Engineer: The target's only tryptophan lies in the site facing this nanobody. The target is a putative TPR domain-containing protein from Campylobacter.

Target sequence: MQKINRLIGENKLDEALDLALDKLDKLNFDFKRFAGEISPEILEILRLISIIYYSKKEIMNSTEILLKTNNLTKQKFKNEPEIYAEIYADINNDLALNFKILKDYASALKFFEISSFVKKNLGADFIGEYAASLSEIAEIYAIKKDYKKACETYEKILEICKRNFNQNQTDWAEFYAQNLFYHSVAMFYNGAEFKNFLNKSIEISKNFKLSTAKQEKFLEFLKVQK

Starting nanobody: QVQLVETGGGLVQTGGSLRLSCKASGRTFGIRSEGWFRQAPGKERDFVAKIRYIYGYTTYADSVKGRFTISRDNASNMVYLLMNNLKPEDTAVYYCAAEVRPLFERKHPIYEMYWGQGTQVTVSS

The predicted pose of the binder on its target:
């Protein structure tokens, strides 16, 4: 597993795939038949294969592997949720990301909602990943121009951000600043007061030496709207 | 950051037993699993055992199945490797490791590995 992750990070994708397939064979999982023993390790290797295809720009192959893997994982999650909840949430998140890239927003929402529900039930250790899933959902509502639902979702995200940023600024600063910005944009299009959120986003970004490029671009856009 | 400190290594005779301990400190949320790897002289670091942080699911290398047991004490943030029926080929530096998920990754996440300093296990003939 560690070697596969390193090879993906080094962009040695063919070597990563060969290693992943070899490990599946040694674990008695037949990749061509998509059948064999099922364990969290086998499911994680299958998930990594989908990431390798994604990194190779083969989004359809990545999605096909994830759909097949999700079918196997869902059955295990149903029977042994304590063992399989984490990998089930990961696979549904990856599916959602792929469907978002394919602009199938209905499917993307479906899979983000499953992932976020499982992450919420896993508890406080998953609060960052839960908030990240909500951020993806809010973005999809904004893409669909449902700015009311986008704003409602960002309000939930910002509540989580406020609590966690007060306790750990370094870890939460970037995510908080990004979501303050996205919320400000959604509020603008919803016809509501937005400048306080935009200003706070810029303030946190500057204080933590984060880029303000998106905020500055939005400010330039606002000048032209006059 | 996660900090990992190993203890319990040493010299033991063939057929003997040892228990390795790993204390995790610092930031401990976001840990997916903890485990043990080993490195014999002149070889790459090999997987030994791991345990999922939340629900305790365990995985073992074939060479140690039935002889080694990994366990976790949630109250003390300790991970243990009980090594029974030790063989000379088990001689290595043993490393505690943690697999940590990205807190906010909005792309397909790849988990990061954190390592302890290692502890020597020597199994005499």
């Amino acid at each position: 597993m560690q070697k596969i992750n390193r090879l993906i990070g080094e962009n040695k994708l063919d070597e990563a795939l060969d290693l992943a397939l070899d490990k599946l064979d040694k674990l008695n999982f037949d990749f061509k038949r998509f059948a064999g023993e099922i364990s969290p390790e086998i499911l994680e290797i299958l998930r990594l294969i989908s990431i390798i295809y994604y990194s190779k720009k083969e989004i359809m192959n990545s999605t096909e592997i994830l759909l097949k893997t999700n079918n196997l994982t869902k059955q295990k999650f149903k029977n042994e949720p304590e063992i399989y909840a984490e990998i089930y949430a990961d696979i549904n998140n990856d599916l959602a990301l792929n469907f978002k890239i394919l602009k199938d927003y209905a499917s993307a929402l479906k899979f983000f909602e499953i992932s976020s529900f499982v992450k919420k039930n896993l508890g406080a250790d998953f609060i960052g990943e839960y908030a990240a899933s909500l951020s993806e959902i809010a973005e999809i509502y904004a893409i669909k121009k449902d700015y009311k639902k986008a704003c409602e979702t960002y309000e939930k995200i910002l509540e989580i951000c406020k609590r966690n940023f007060n306790q750990n600024q370094t870890d939460w600063a970037e995510f908080y600043a990004q979501n303050l910005f996205y919320h400000s944009v959604a509020m603008f299009y919803n016809g509501a007061e937005f400048k306080n959120f935009l200003n706070k986003s810029i303030e946190i970004s500057k204080n933590f030496k984060l880029s303000t490029a998106k905020q500055e671009k939005f400010l330039e856009f606002l000048k032209v709207q006059k | 950051q996660v900090q990992l400190v190993e203890t319990g290594g040493g010299l033991v005779q063939t057929g003997g037993s040892l228990r390795l301990s790993c204390k995790a400190s610092g930031r401990t949320f976001g840990i997916r699993s903890e485990g043990w790897f080993r490195q014999a002289p002149g070889k790459e670091r090999d997987f030994v055992a791991k345990i999922r942080y939340i629900y305790g699911y365990t995985t073992y290398a074939d060479s140690v199945k039935g002889r080694f047991t990994i366990s976790r004490d949630n109250a003390s943030n300790m991970v243990y490797l009980l090594m029974n029926n030790l063989k000379p080929e088990d001689t290595a530096v043993y490393y505690c490791a943690a697999e940590v998920r990205p807190l906010f990754e909005r792309k397909h996440p790849i988990y990061e590995m954190y390592w302890g300093q290692g502890t020597q296990v020597t199994v005499s003939s």

Analyst: The structures and every shift in binding are computed, and no measurement confirms them. Numbering runs sequentially along each chain, with no antibody scheme.

Engineer: In the binder's CDR1, Arg32 forms a salt bridge with target Glu44, near the like-charged Arg47. What does Arg32Met do?

Analyst: It gives a predicted loss. The mutant cannot be placed reliably, so blaming the missing charge is only an inference.

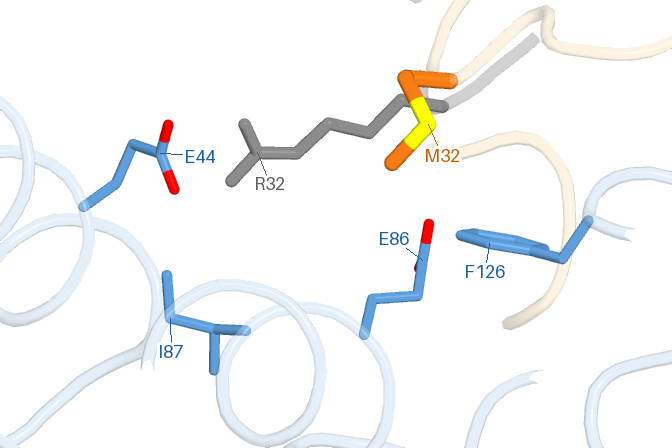
Arg32Met, with the old side chain gray, the new one orange, and target residues including Glu44 and Glu86 blue. Only one of the repeated predictions is pictured each time, with dashes for its possible hydrogen bonds; the description keeps to bonds found in a majority of the models.

Engineer: What about Lys50Ile, Arg52Asn and Ile110Leu? In CDR2, Lys50 grazes target Met1 and Arg52 pairs with Glu86. In CDR3, Ile110 rests against target Asn5 and Ile8.

Analyst: A loss is predicted, with no dependable pose. Removing two positive charges may hurt at this acidic site.

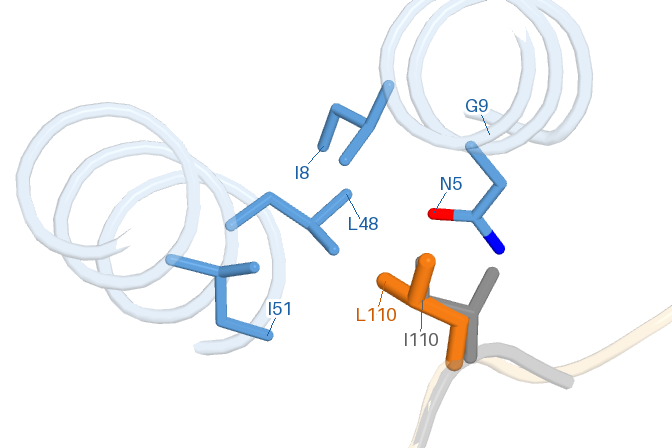
Ile110Leu beside target Asn5, Ile8 and Ile51.

Engineer: And Phe29Gly, Arg52Thr, Phe104Arg and Lys107Arg? Arg52 has its salt bridge, Phe104 nestles against target Gly128, Trp172 and Phe175, and the other two only skim the target.

Analyst: This is a predicted loss, with the placement uncertain. Arginine plausibly suits the aromatic patch poorly, but no replacement is isolated.

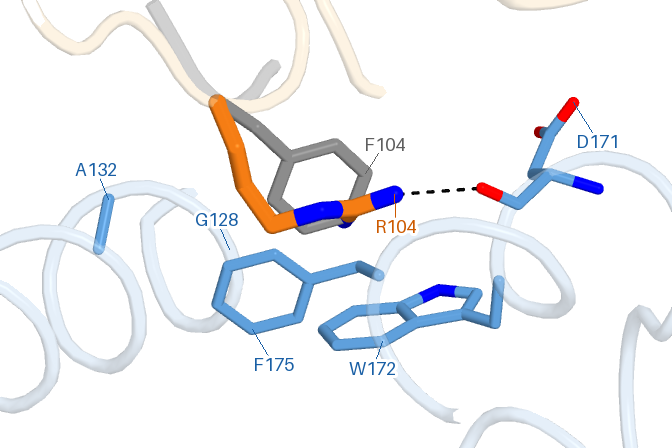
Phe104Arg beside target Gly128, Trp172 and Phe175.

Engineer: Binder Pro109 hydrogen-bonds to target Arg47 through its backbone. How does Pro109Ala fare?

Analyst: A predicted gain makes it the working design. That bond survives, while binder Arg32 and His108 each lose a contact. The contacts don't explain the gain, though removing proline may relax the loop.

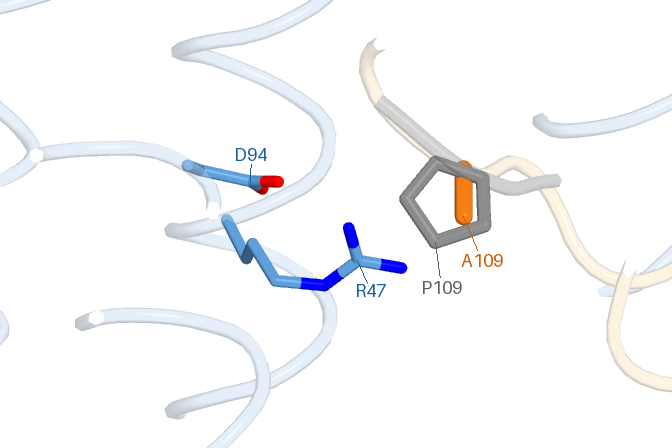
Pro109Ala with target Arg47 and Asp94.

Engineer: Tyr111 hydrogen-bonds to target Asn5 and Asp90, and Met113 leans on target Gln2. What comes of Tyr111Asp with Met113Thr?

Analyst: The pair brings a predicted gain and is kept. Both new residues touch the target only lightly, but binder Arg32 trades Glu44 for target Asp90, Glu129 and Phe126. Removing the tyrosine may give that arginine room.

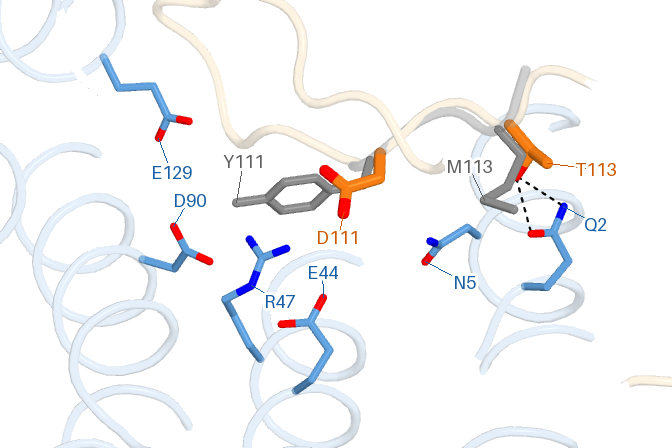
Tyr111Asp and Met113Thr with target Gln2, Asn5, Asp90 and Glu129.

Engineer: Arg32 now reaches target Glu86, Asp90, Glu129 and Phe126, and Phe104 still occupies the aromatic patch. What about Arg32Ala with Phe104Trp?

Analyst: They produce a predicted loss. Alanine gives up three salt bridges, and tryptophan retains only Phe175 of the patch. Either could be responsible.

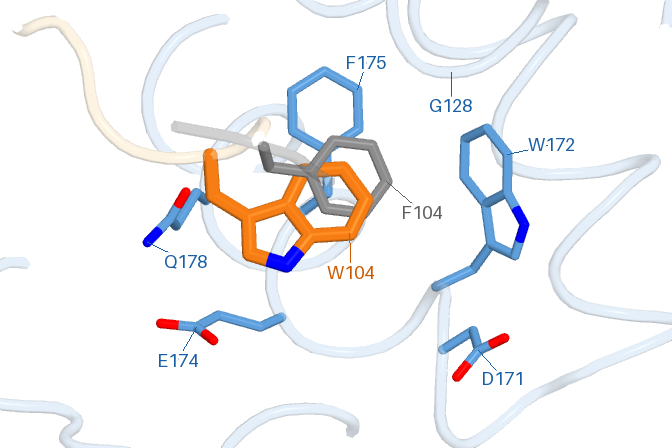
Phe104Trp near target Trp172 and Phe175.

Engineer: Consider Phe29Gly, Arg52Lys and Ile54Leu. The old residues meet target Asp171, Glu86 and Phe126, respectively.

Analyst: All three join the working design on a predicted gain. Lys52 preserves the salt bridge, and Leu54 covers target Leu122 as well as Phe126. Gly29 has no lasting contact, but binder Arg27 now pairs with Asp171. Both that pairing and the broader hydrophobic contact may help.

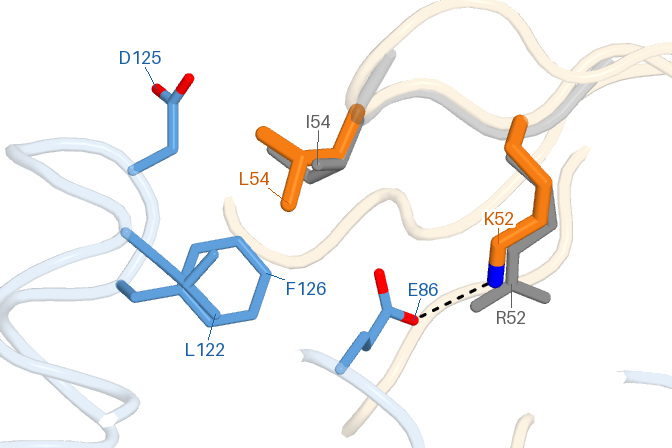
Ile54Leu and Arg52Lys with target Glu86, Leu122 and Phe126.

Engineer: How about Tyr55Ile, Tyr57Asp, Arg101Trp and Asp111Tyr? The tyrosines lie against target Glu82 and Pro40, Arg101 pairs with target Asp90, and Asp111's backbone bonds to target Asn5.

Analyst: The prediction is a loss. Trp101 and Tyr111 hydrogen-bond to target Glu129 and Glu86, but positions 55 and 57 largely disengage, and binder Arg27 loses its salt bridge. Shedding positive charge while facing so many carboxylates may also cost.

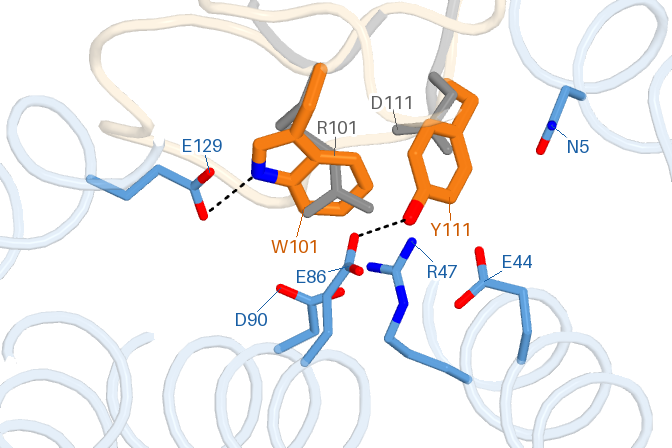
Arg101Trp and Asp111Tyr among target Arg47, Glu86, Asp90 and Glu129.

Engineer: What does Arg32Trp do alone, given the arginine's three salt bridges?

Analyst: It causes a large predicted loss. Tryptophan finds no stable contact, suggesting that this acidic cluster needs a flexible, positive side chain.

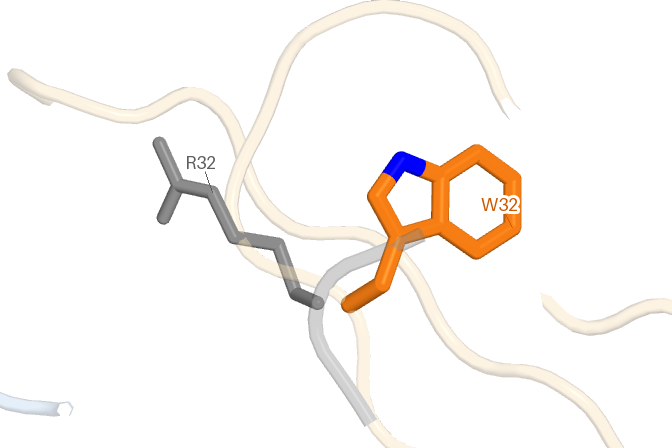
Arg32Trp, with the old binder laid onto the new pose and no target residue close enough to draw.

Engineer: And Tyr55Ser, where the ring rests on target Glu82?

Analyst: That is a predicted gain, and it carries forward. Serine merely brushes target Glu82 and Ile83, so the contacts offer no clear reason.

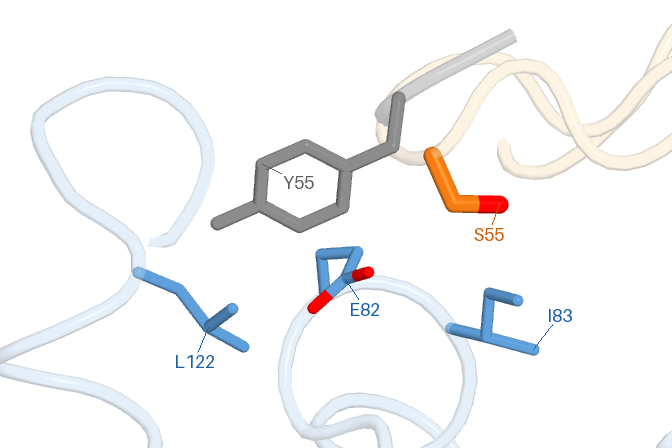
Tyr55Ser with target Glu82, Ile83 and Leu122.

Engineer: Tyr53 just reaches target Asp125. What happens with Tyr53Arg?

Analyst: Predicted binding is about unchanged, so tyrosine stays. The arginine also only grazes Asp125, forming no salt bridge despite its charge.

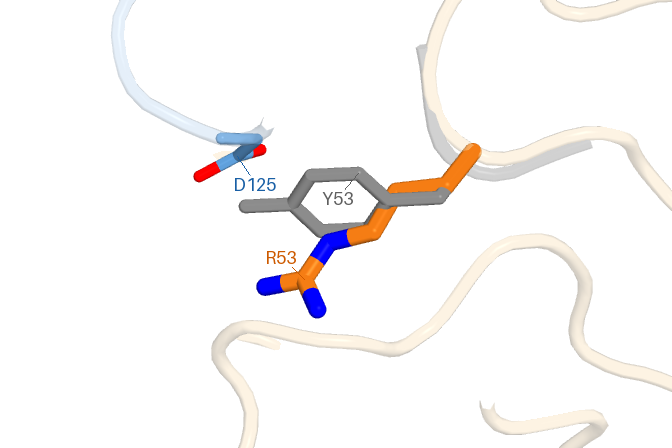
Tyr53Arg beside target Asp125.

Engineer: Suppose Tyr53Arg comes with Glu34Val, Glu105Ala and Lys107Gly. Glu34 has no steady partner, while Glu105 and Lys107 skim target Ala132 and Leu97.

Analyst: Together they give a predicted gain and enter the working design. Arg53 now pairs with Asp125, Ala105 sits against target Glu129, and binder Arg101 gains a salt bridge to Glu129. Removing two glutamates may ease repulsion, though no single replacement can be credited.

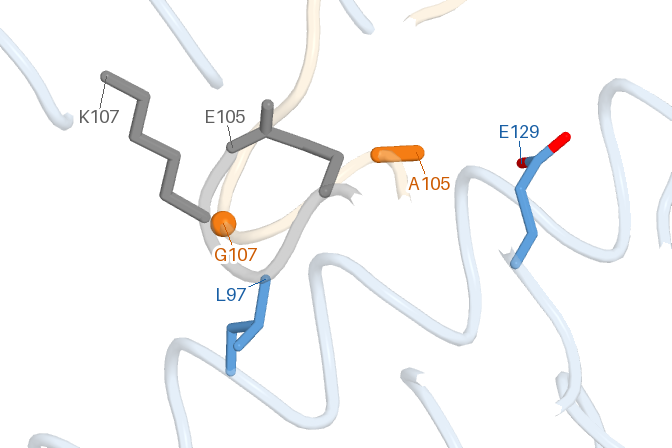
Lys107Gly and Glu105Ala with target Leu97 and Glu129.

Engineer: Glu99 lies against target Gln2. What about Glu99Asp?

Analyst: It is neutral in the prediction and is not kept. Aspartate adds a hydrogen bond to Gln2, perhaps worth little where water competes.

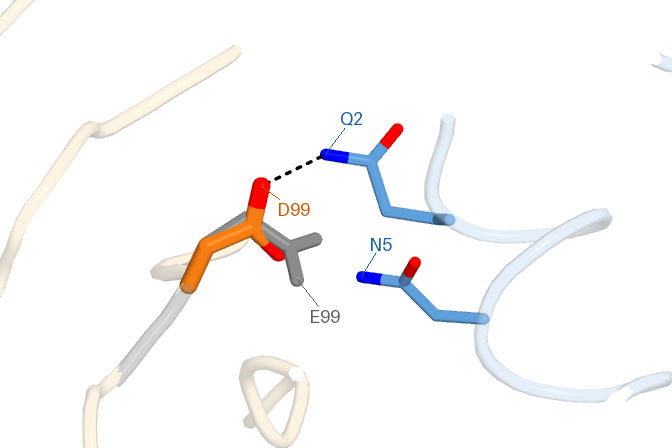
Glu99Asp with target Gln2 and Asn5.

Engineer: Take Arg32Leu, Lys52Asn, Tyr57Trp and His108Tyr. Arg32 pairs with target Glu129, Lys52 with Glu44 and Glu86, and Tyr57 covers Pro40 and Ile83. His108 sits among target Ile51, Tyr54, Asp94 and Leu97, bonding to Asn98.

Analyst: The predicted loss is large. The new rings keep those partners, but the salt bridges vanish, as does binder Ala109's bond to target Arg47. Lost charge is a likely contributor.

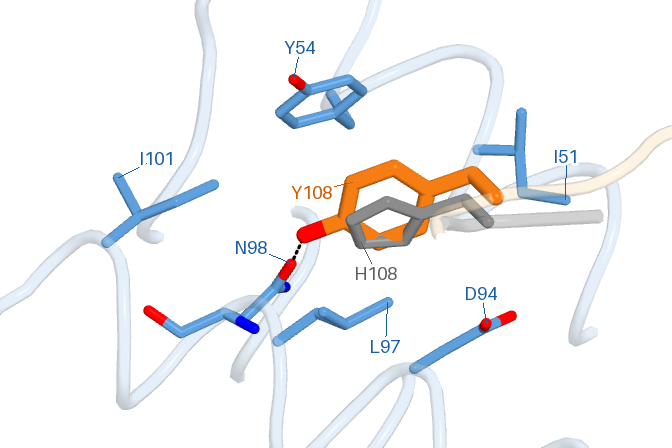
His108Tyr among target Ile51, Tyr54, Leu97 and Asn98.

Engineer: What of Arg53Lys, Glu99Asp, Phe104Tyr and Ile110Leu? The old residues contact target Asp125, Gln2, the aromatic patch, and Ile8 with Ile51, respectively.

Analyst: Predicted binding stays about level, and the working design stands. Lys53, Asp99 and Leu110 keep their partners, while Tyr104 touches target Phe175 and bonds to Asp171's backbone. Similar chemistry appears to be tolerated.

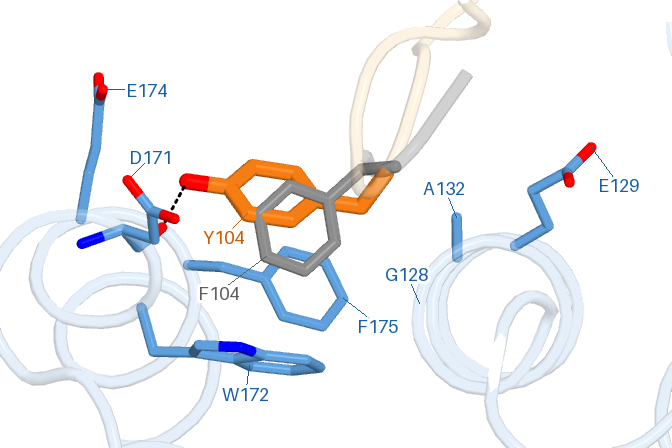
Phe104Tyr with target Asp171, Trp172 and Phe175.

Engineer: How do Arg32Ile, Leu54Ser, Phe104Leu and Gly107His fare? Arg32 and Leu54 share target Phe126, Phe104 fills its patch, and Gly107 brushes target Asn93, Asp94 and Leu97.

Analyst: They bring a large predicted loss. Leu104 still meets the patch, but Ile32 cannot pair with target Glu129, Ser54 loses target Glu86 and Leu122, and binder Leu103's backbone bond to Glu129 goes. These losses probably add up.

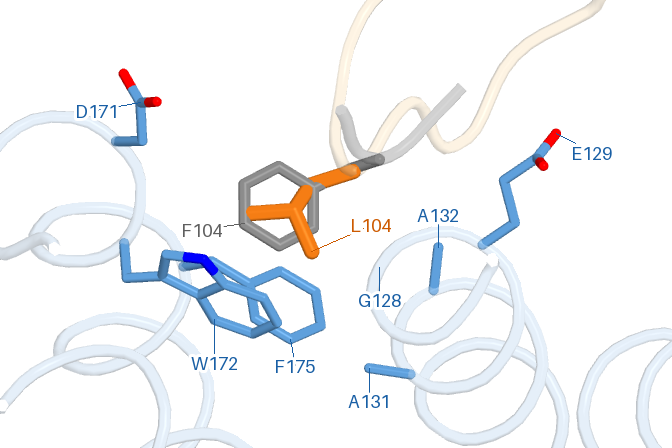
Phe104Leu with target Gly128, Trp172 and Phe175.

Engineer: And Arg53Ile, Leu54Thr, Tyr57Arg and Glu99Asn? Their present target partners include Asp125, Leu122, Pro40 and Gln2, in that order.

Analyst: A large loss is predicted. Thr54 hydrogen-bonds to target Glu86, but Ile53 disengages, Arg57 and Asn99 make only glancing contact, and binder Lys50 loses its salt bridge to Glu44. One hydrogen bond seems poor compensation.

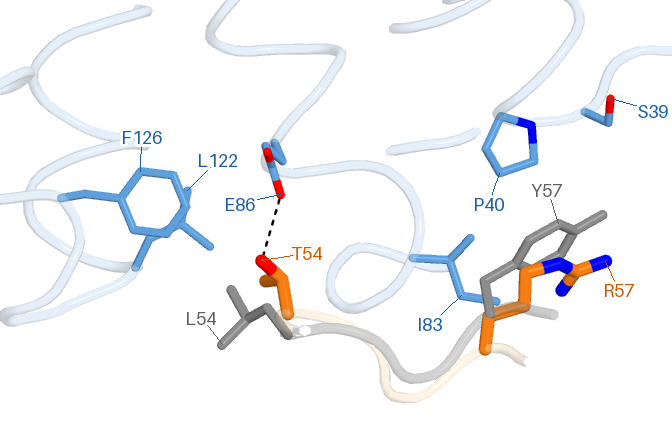
Leu54Thr and Tyr57Arg with target Pro40, Ile83, Glu86 and Phe126.

Engineer: Which design comes out best overall?

Analyst: It carries Phe29Gly, Glu34Val, Arg52Lys, Tyr53Arg, Ile54Leu, Tyr55Ser, Glu105Ala, Lys107Gly, Pro109Ala, Tyr111Asp and Met113Thr. It shows a large predicted gain over the start, with a confidently modelled interface.

Final sequence: QVQLVETGGGLVQTGGSLRLSCKASGRTGGIRSVGWFRQAPGKERDFVAKIKRLSGYTTYADSVKGRFTISRDNASNMVYLLMNNLKPEDTAVYYCAAEVRPLFARGHAIDETYWGQGTQVTVSS

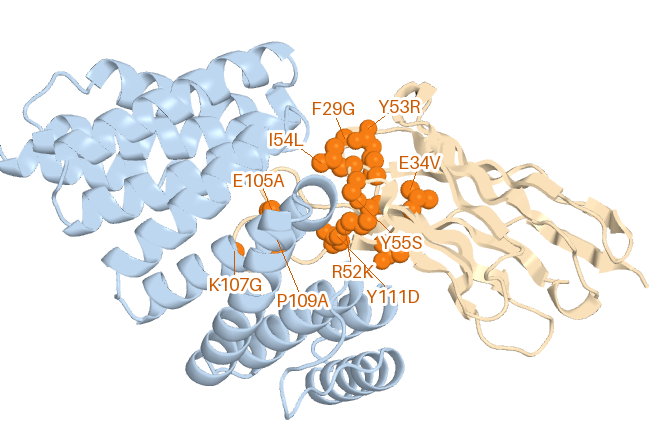
The final complex, with the target pale blue, the binder pale orange, and side chains that differ from the start as orange spheres.

Engineer: So what does this target want from a binder?

Analyst: The predictions favor positive side chains at binder positions 32, 50, 52, 53 and 101, facing target Glu44, Glu86, Asp90, Asp125 and Glu129. Arg32 has the clearest support, since every mutant replacing it is a predicted loss.

They also favor hydrophobic contact: binder Leu54 against Leu122 and Phe126, Tyr57 against Pro40 and Ile83, phenylalanine or tyrosine at 104 by Trp172 and Phe175, and isoleucine or leucine at 110 by Ile8 and Ile51. Binder His108 and the backbones of Leu103 and Ala109 supply hydrogen bonds. Small residues suit positions 55 and 109, and perhaps 105 and 107.

The predictions disfavor stripping away the positive charges or putting charged or small polar groups on the hydrophobic patches, although the latter evidence comes only from combined replacements.